Target, the XisI protein from Cyanobacteriota: MDKLTQYREAVQKLLSQYASDDHSDDQVEVQLIFDVDRDHYQWMNVGWQGFDRVYRCIIHIDIKDGKIWIQQNLTDQNPAEELIKMGVAREDIVLGLQPPYKRPYTDYGVA

Starting design, a 76-residue minibinder: SSSEEAIEVLKRLVERAKRNQNPLASKLKKFSRLLESGEFDKEEDGKRLLKAVEAYHLYGKMDEEEFEALMAFLEQ

The predicted pose of the binder on its target:
């Protein structure tokens, strides 16, 4: 299994596990949106809590140039460390939601 | 005191999360309420808050001064 295929499977598995462990309201749907052709992977919550619209991207991960970019994380989990446990190289993870000047201090990749 | 500083930081993070429509706002608010009421259990709630603080800092949701204030409270 090549590295890109391994990374795609790891990201999809991670988001699937996180979403299945999230117990949203009956009126809030968990949507996993996986564009494997362009390597965009999202967990969305869509629905209503009473009068409040729920339309939120909870986690957004891209794969580009052989690296996994964590573009958004609204959970209190650490997806970067879970990906490392699945065999992703630490230098291949970029915290895209951090501005570029901060990334060298995260101990992850810098792109 | 360190708990008073932690409460102030948590309230700032709640307001920032609300402005940014971040759903963690309610969880952070729960921690600030537990601290203010004296019902914060350092073992149970402290572990949950520590996890949230470390993730929030790593993923760019709090600055270094805010992180250090919360860690100082959690480590006492």
């Amino acid at each position: 299994m090549d590295k890109l295929t391994q990374y795609r499977e790891a990201v999809q598995k991670l988001l699937s596990q996180y979403a299945s462990d999230d117990h949203s309201d009956d009126q809030v749907e968990v949507q996993l949106i996986f564009d494997v052709d362009r390597d965009h992977y999202q967990w969305m919550n869509v629905g209503w809590q009473g009068f409040d619209r729920v339309y939120r991207c909870i986690i957004h991960i891209d794969i580009k140039d052989g690296k996994i970019w964590i573009q958004q994380n609204l959970t209190d989990q650490n997806p970067a460390e879970e990906l490392i446990k699945m065999g992703v190289a630490r230098e291949d993870i970029v915290l895209g939601l951090q501005p570029p000047y901060k990334r060298p201090y995260t101990d992850y990749g810098v792109a | 005191s360190s708990s008073e500083e932690a409460i102030e930081v948590l309230k700032r993070l709640v307001e920032r999360a609300k402005r940014n429509q971040n759903p963690l706002a309610s969880k952070l608010k729960k921690f600030s309420r537990l601290l203010e009421s004296g019902e914060f259990d350092k073992e149970e709630d402290g572990k949950r808050l520590l996890k949230a603080v470390e993730a929030y800092h790593l993923y760019g949701k709090m600055d270094e001064e805010e992180f250090e204030a919360l860690m100082a409270f959690l480590e006492q």

The site centres on a target loop running from Leu74 to Asp76 and on to Asn78. Binder Asn22, Pro23 and Leu24 gather around target Leu74, while binder Lys27 forms a salt bridge with target Asp76. From the binder's third helix, Leu58 and Tyr59 reach a neighbouring, partly hydrophobic patch that includes target Ile70, Leu95, Leu97 and Tyr108. The structures and the effects of each mutation are all inferred from computed predictions, not measured. Every mutation is in the binder, and each round builds on, and is compared with, the best design so far.

Round 1 mutates His57 to Phe, Leu58 to Phe and Tyr59 to Val, and computed binding drops steeply. All three sit in helix 3. His57 only grazes target Gln98, but Leu58 rests against target Leu95 and Tyr108, and Tyr59 combines broad packing with hydrogen bonds to target Asn78 and the Ala80 backbone. Valine lacks both the reach and the hydroxyl of tyrosine, a plausible cause, although the variant cannot be placed reliably and the phenylalanines may share the blame.

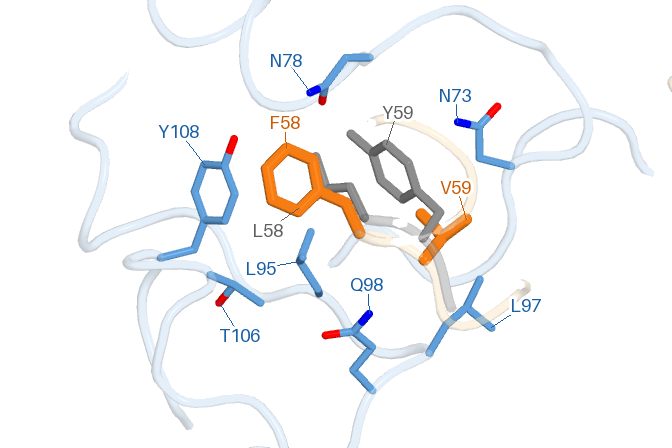
Tyr59 to Val and Leu58 to Phe near target Asn78, Leu95 and Tyr108, with old side chains in gray, new ones in orange and target residues in blue. Each close-up shows one of several predicted models, with close polar atoms joined by dashes; a bond that most other predictions lack is treated as absent in the text.

Round 2 changes Asn22 to Phe and Ala55 to Arg, leaving predicted binding about the same. In the loop before helix 2, Phe22 leans on target Leu74 as the asparagine does. Arg55 extends the alanine's contact with target Asp76 to Gln77 and Asn78, but forms no salt bridge despite its charge. Binder Lys61 also picks up target Leu74. The extra contact brings no clear benefit, so the starting design stays.

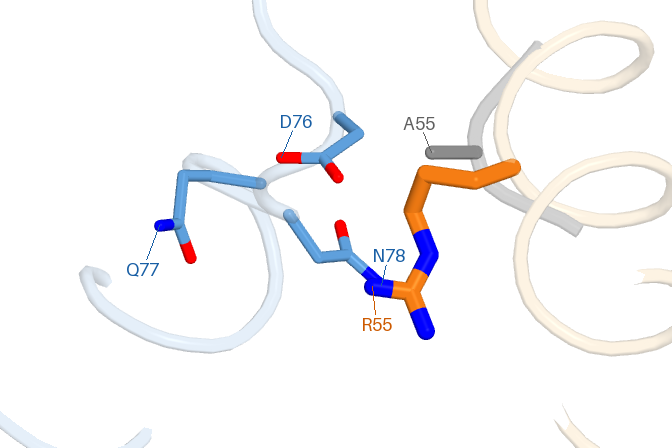
Ala55 to Arg beside target Asp76, Gln77 and Asn78.

Round 3 pairs Ala55 to Arg with Leu58 to Ser, and the predicted effect is strongly negative. No trustworthy bound arrangement emerges. Since Arg55 is tolerated in round 2, suspicion falls on Ser58. A small polar side chain could keep the backbone hydrogen bond to target Gln98, but would hardly replace leucine's hydrophobic contact with target Leu95 and Tyr108.

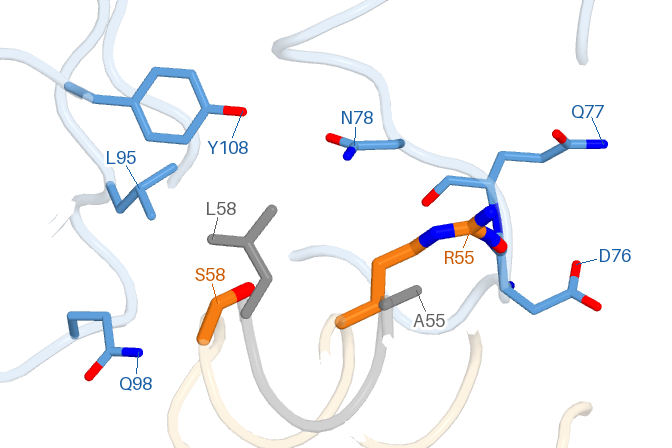
Ala55 to Arg and Leu58 to Ser, with target Asp76, Leu95, Gln98 and Tyr108.

In round 4, Asn22 to Arg with Lys61 to Arg is predicted to weaken binding. Both are loop positions: Asn22 touches target Leu74, and Lys61 hydrogen-bonds to target Gln72. Arginine's broad, charged end may fit poorly at either place, but the variant's position on the target is too uncertain to tell.

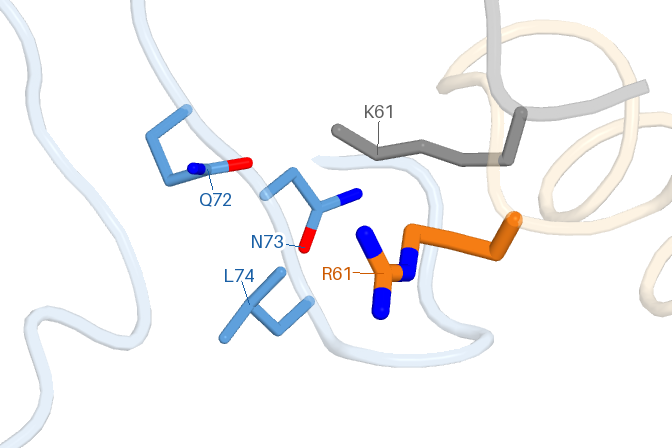
Lys61 to Arg next to target Gln72, Asn73 and Leu74.

Round 5 takes Pro23 to Asp and Lys27 to Arg, and computed binding goes down. The new contacts cannot be read with confidence. Arginine could in principle preserve the salt bridge from helix 2 to target Asp76, though with different geometry. Aspartate replaces a rigid, nonpolar ring against target Leu74 with a charge, which may be the more disruptive change.

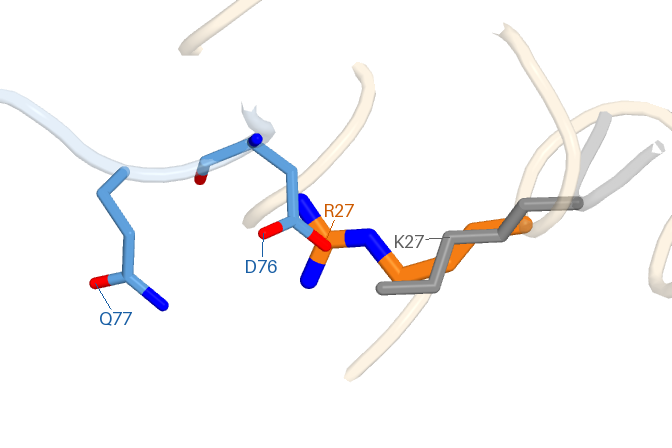
Lys27 to Arg near target Asp76 and Gln77, with the variant overlaid on the earlier design's pose.

Round 6 tries Leu24 to Pro and Lys51 to Arg, with an essentially neutral predicted effect. Leu24, early in helix 2, lies across target Leu74, Thr75 and Asp76, whereas proline just brushes Asp76. Arg51 gives up the lysine's faint contacts, and the binder also loses its Lys27 salt bridge and some packing by Ala55 and Leu58. New hydrogen bonds, from binder Gln21 to the target Arg53 backbone and from binder Asn22 to target Arg56, may compensate. Neither mutation is kept.

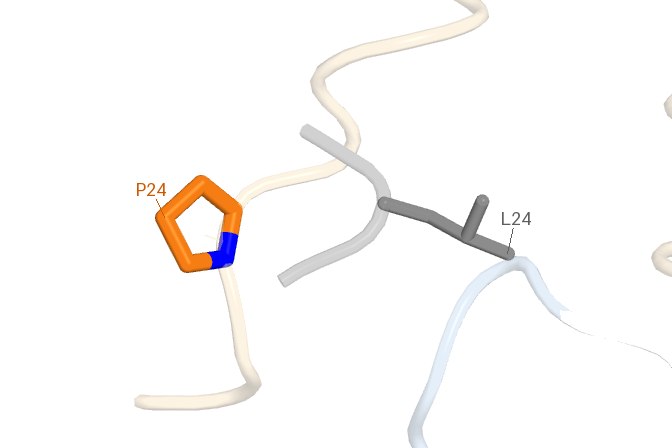
Leu24 to Pro, with the old binder overlaid on the new pose and no target residue near enough to draw.

Round 7 mutates Asn22 to Ser and Lys61 to His, and computed binding goes up. Ser22 trades simple packing on target Leu74 for a hydrogen bond to its backbone. His61 retains the bond to target Gln72, adds one to the Asn73 backbone and settles against Leu74. Binder Gln21 now bonds to the target Tyr55 backbone and touches Arg56. Compact polar side chains seem to suit the exposed backbone here, though their contributions cannot be separated. Both are carried forward.

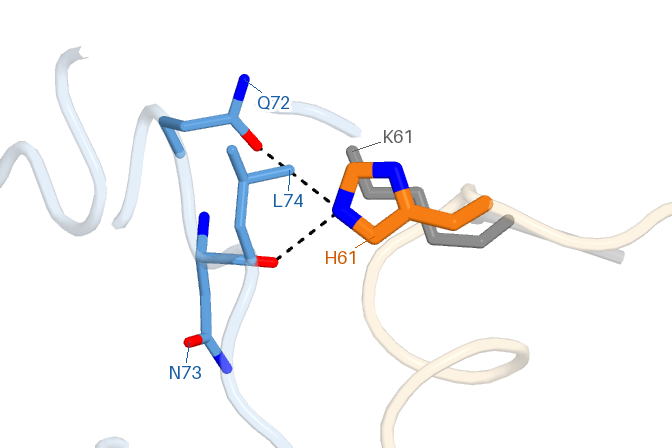
Lys61 to His alongside target Gln72, Asn73 and Leu74.

Round 8 combines Gln21 to Ile, Ala55 to Val and His61 to Tyr, and is predicted to weaken binding greatly. Without a dependable model of the complex, only the old contacts offer clues. Isoleucine has no polar group to offer the target Tyr55 backbone, branched valine may sit awkwardly in the helix against target Asp76, and tyrosine may be too long to reproduce the histidine's hydrogen bonds.

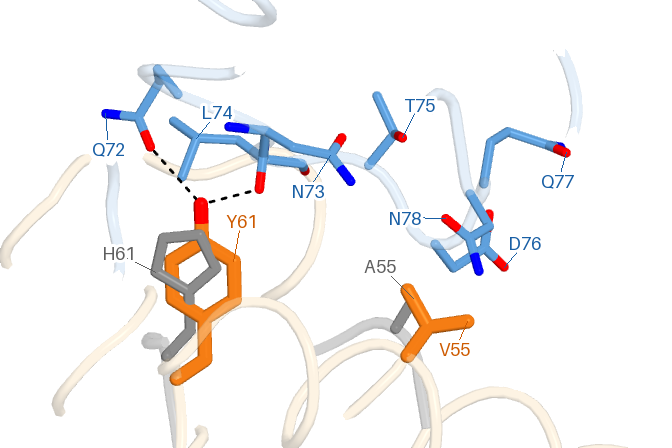
His61 to Tyr and Ala55 to Val along the target stretch from Gln72 to Asn78.

Round 9 changes Tyr59 to His and His61 to Gln, and the predicted effect is negative. His59 still meets target Asn73, Asn78 and Leu97, and hydrogen-bonds to Asn73. However, the smaller ring no longer reaches target Ile70 or Pro79, and the bonds to Asn78 and Ala80 disappear. Gln61 only skims the residues that His61 engages. Either loss could account for the decline.

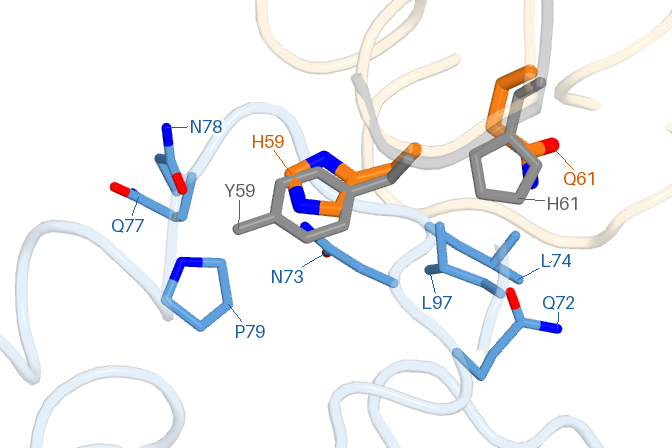
Tyr59 to His and His61 to Gln among target Gln72, Asn73, Asn78, Pro79 and Leu97.

In round 10, Leu24 to Met, Ala25 to Leu and Ala52 to Leu are together predicted to strengthen binding. Flexible Met24 covers target Thr75 as well as Asp76, where the leucine by now contacts only Asp76. From helix 3, Leu52 makes firm contact with that same aspartate, which alanine scarcely reaches. Leu25 has no lasting contact with the target. Closer packing around the target loop may explain the gain, which comes even though binder Ser22 loses its hydrogen bond. All three mutations join the best design so far.

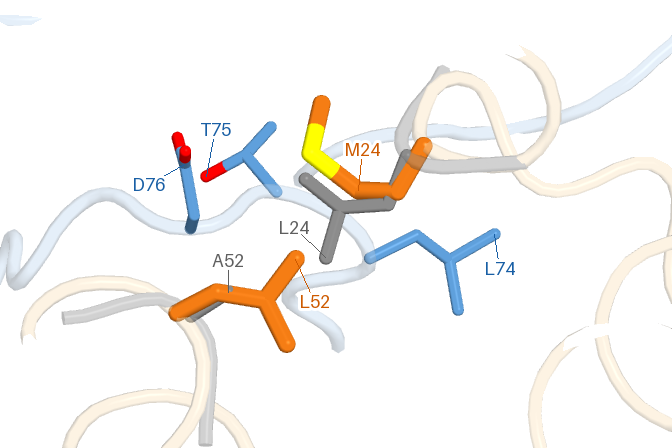
Leu24 to Met and Ala52 to Leu around target Leu74, Thr75 and Asp76.

Round 11 takes Tyr56 to Arg and Tyr59 to Phe, and computed binding falls sharply. Phe59 preserves the tyrosine's packing but, lacking the hydroxyl, loses the hydrogen bonds to target Asn78 and the Ala80 backbone. Arg56 turns a marginal contact into a bond to the target Leu74 backbone, and binder Gln21, Ser22 and His61 gain hydrogen bonds too. A decline despite these additions points to the missing hydroxyl, although a cost from Arg56 cannot be excluded.

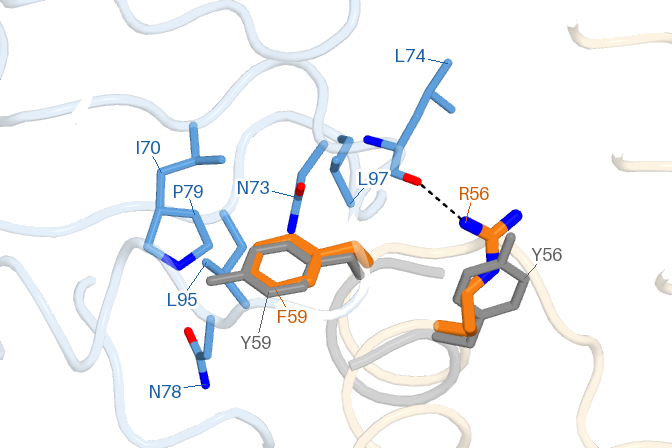
Tyr59 to Phe and Tyr56 to Arg, with target Ile70, Leu74, Asn78, Pro79 and Leu97.

Round 12 tests Asn20 to Glu and Leu52 to Tyr, with a large negative predicted effect. The contacts do not explain it. Glu20, in helix 1, keeps its backbone hydrogen bond to target Arg56, Tyr52 still lies against target Asp76, and binder His61 even gains contact with target Gln72 and Leu74.

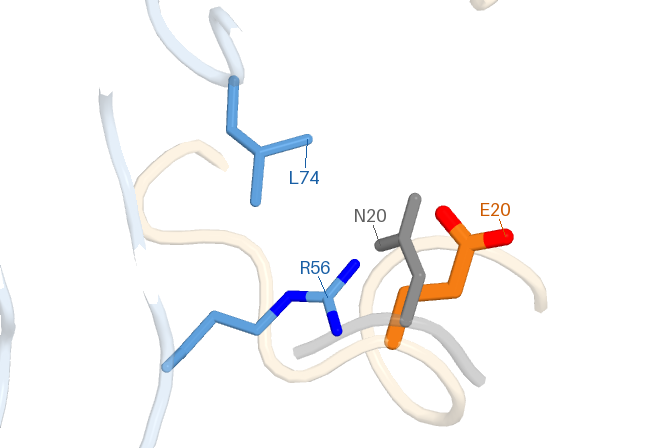
Asn20 to Glu near target Arg56 and Leu74.

Round 13 mutates Ala55 to Val, Tyr56 to Glu and Leu58 to Arg, and predicted binding is much weaker. The binder finds no convincing placement. Arg58 would bring charge to the hydrophobic surface of target Leu95 and Tyr108, while Glu56 would add an acid near the loop bearing target Asp76. Val55 also features in round 8, but is never tested alone.

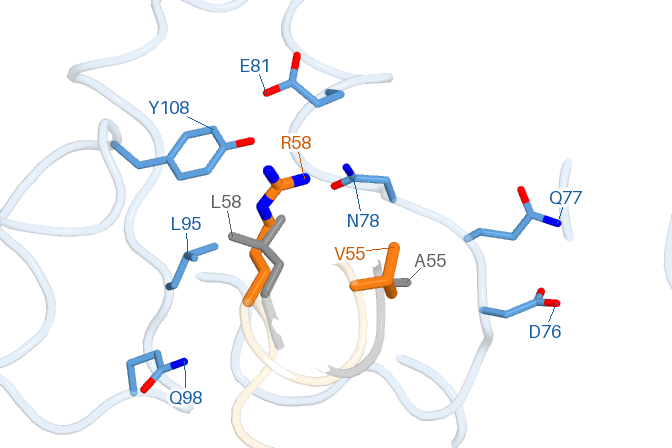
Leu58 to Arg and Ala55 to Val facing target Asp76, Leu95, Gln98 and Tyr108.

With Leu52 to Gly and Tyr59 to Lys in round 14, computed binding goes far down. Here too the bound structure is uncertain. Glycine removes the side chain that meets target Asp76 and tends to loosen helices. Lysine is long but charged and flexible, probably a poor substitute for an aromatic ring among target Ile70, Pro79, Leu95 and Leu97.

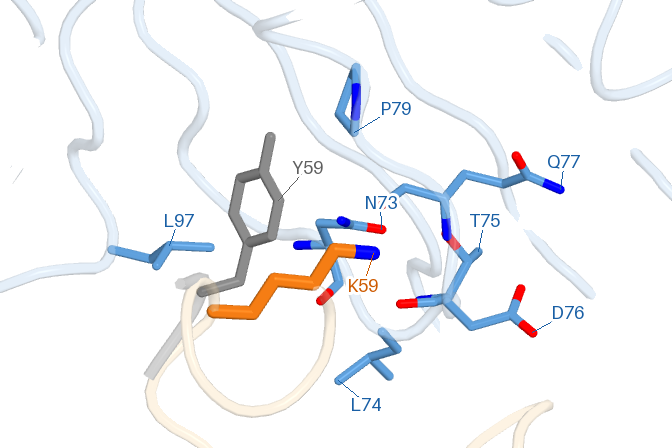
Tyr59 to Lys near target Asn73, Pro79 and Leu97, with the variant superimposed on the earlier design's pose.

Round 15 changes Gln21 to Trp and Ser22 to Val, a pair predicted to weaken binding substantially. Trp21 lies against target Gln49 and Val54, abandoning the glutamine's bond to the Tyr55 backbone and its contact with Arg56. Val22 meets target Leu74 more fully than serine does. Added nonpolar contact in this binder loop apparently fails to make up for the lost polar interaction.

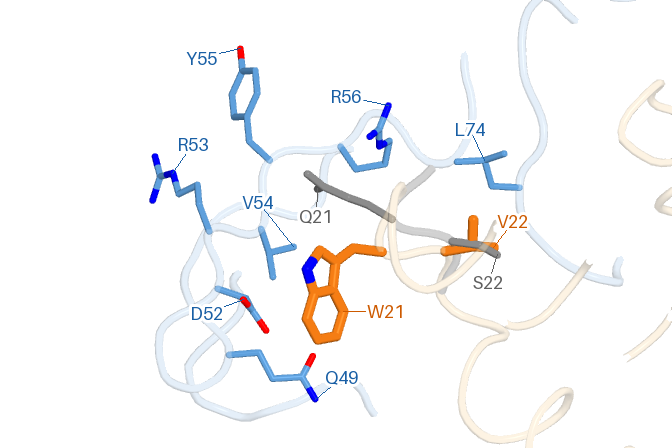
Gln21 to Trp and Ser22 to Val beside target Gln49, Val54, Tyr55, Arg56 and Leu74.

Round 16 tries Leu35 to Ile and Arg48 to Ser, and the predicted effect is positive. Neither position, in helices 2 and 3 respectively, holds a steady contact with the target before or after. The interface offers no explanation, although an indirect effect on the binder's fold or charge is possible. Both mutations are kept.

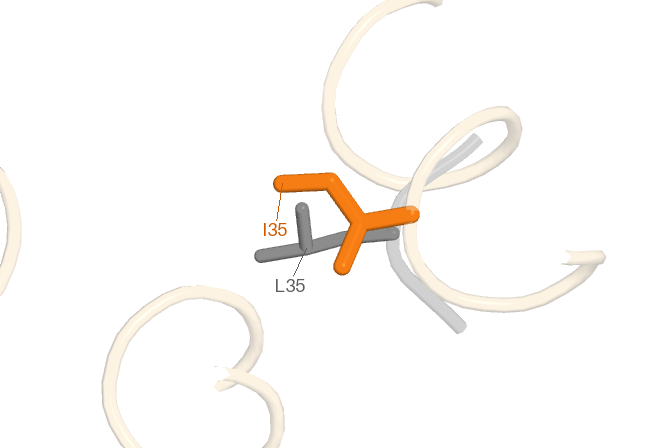
Leu35 to Ile, with no target residue close enough to show.

The best design overall comes from round 16 and is predicted to bind far more strongly than the start, with a confidently modelled interface. It carries Asn22 to Ser, Leu24 to Met, Ala25 to Leu, Leu35 to Ile, Arg48 to Ser, Ala52 to Leu and Lys61 to His.

Final sequence: SSSEEAIEVLKRLVERAKRNQSPMLSKLKKFSRLIESGEFDKEEDGKSLLKLVEAYHLYGHMDEEEFEALMAFLEQ

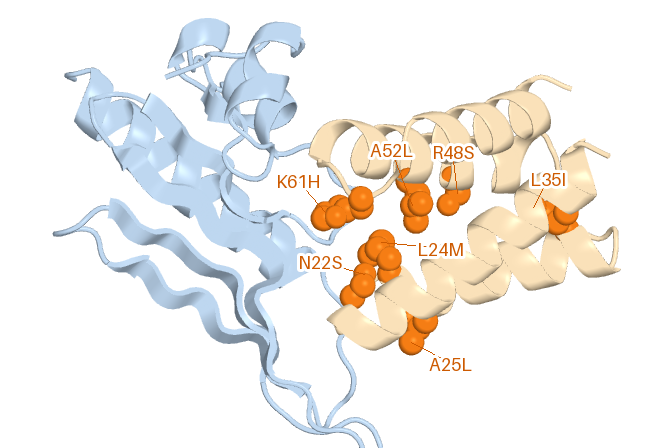
The whole final complex, with the target in pale blue, the binder in pale orange and side chains that differ from the start as orange spheres.

For this target, the predictions favor a binder anchored by Tyr59 and Leu58. The tyrosine supplies a ring against target Ile70, Pro79 and Leu97, plus hydrogen bonds to Asn78 and the Ala80 backbone, while the leucine covers target Leu95 and Tyr108. Every variant replacing either fares worse, though always alongside other mutations. Around target Asp76, the favored binder has nonpolar Met24, Leu52 and Ala55, with Lys27 providing a salt bridge that round 6 suggests can be traded for other contacts. Binder Pro23 rests on target Ile58 and Leu74, and binder Lys51 hydrogen-bonds to target Gln77.

At the edges, the predictions favor polar residues that meet the target backbone: binder Gln21 at target Tyr55, and binder His61 at target Asn73. They argue against shrinking position 59 or removing its hydroxyl, putting a polar or charged side chain at 58, and placing bulky hydrophobic groups at 21, with the caveat that each warning rests on combined mutations.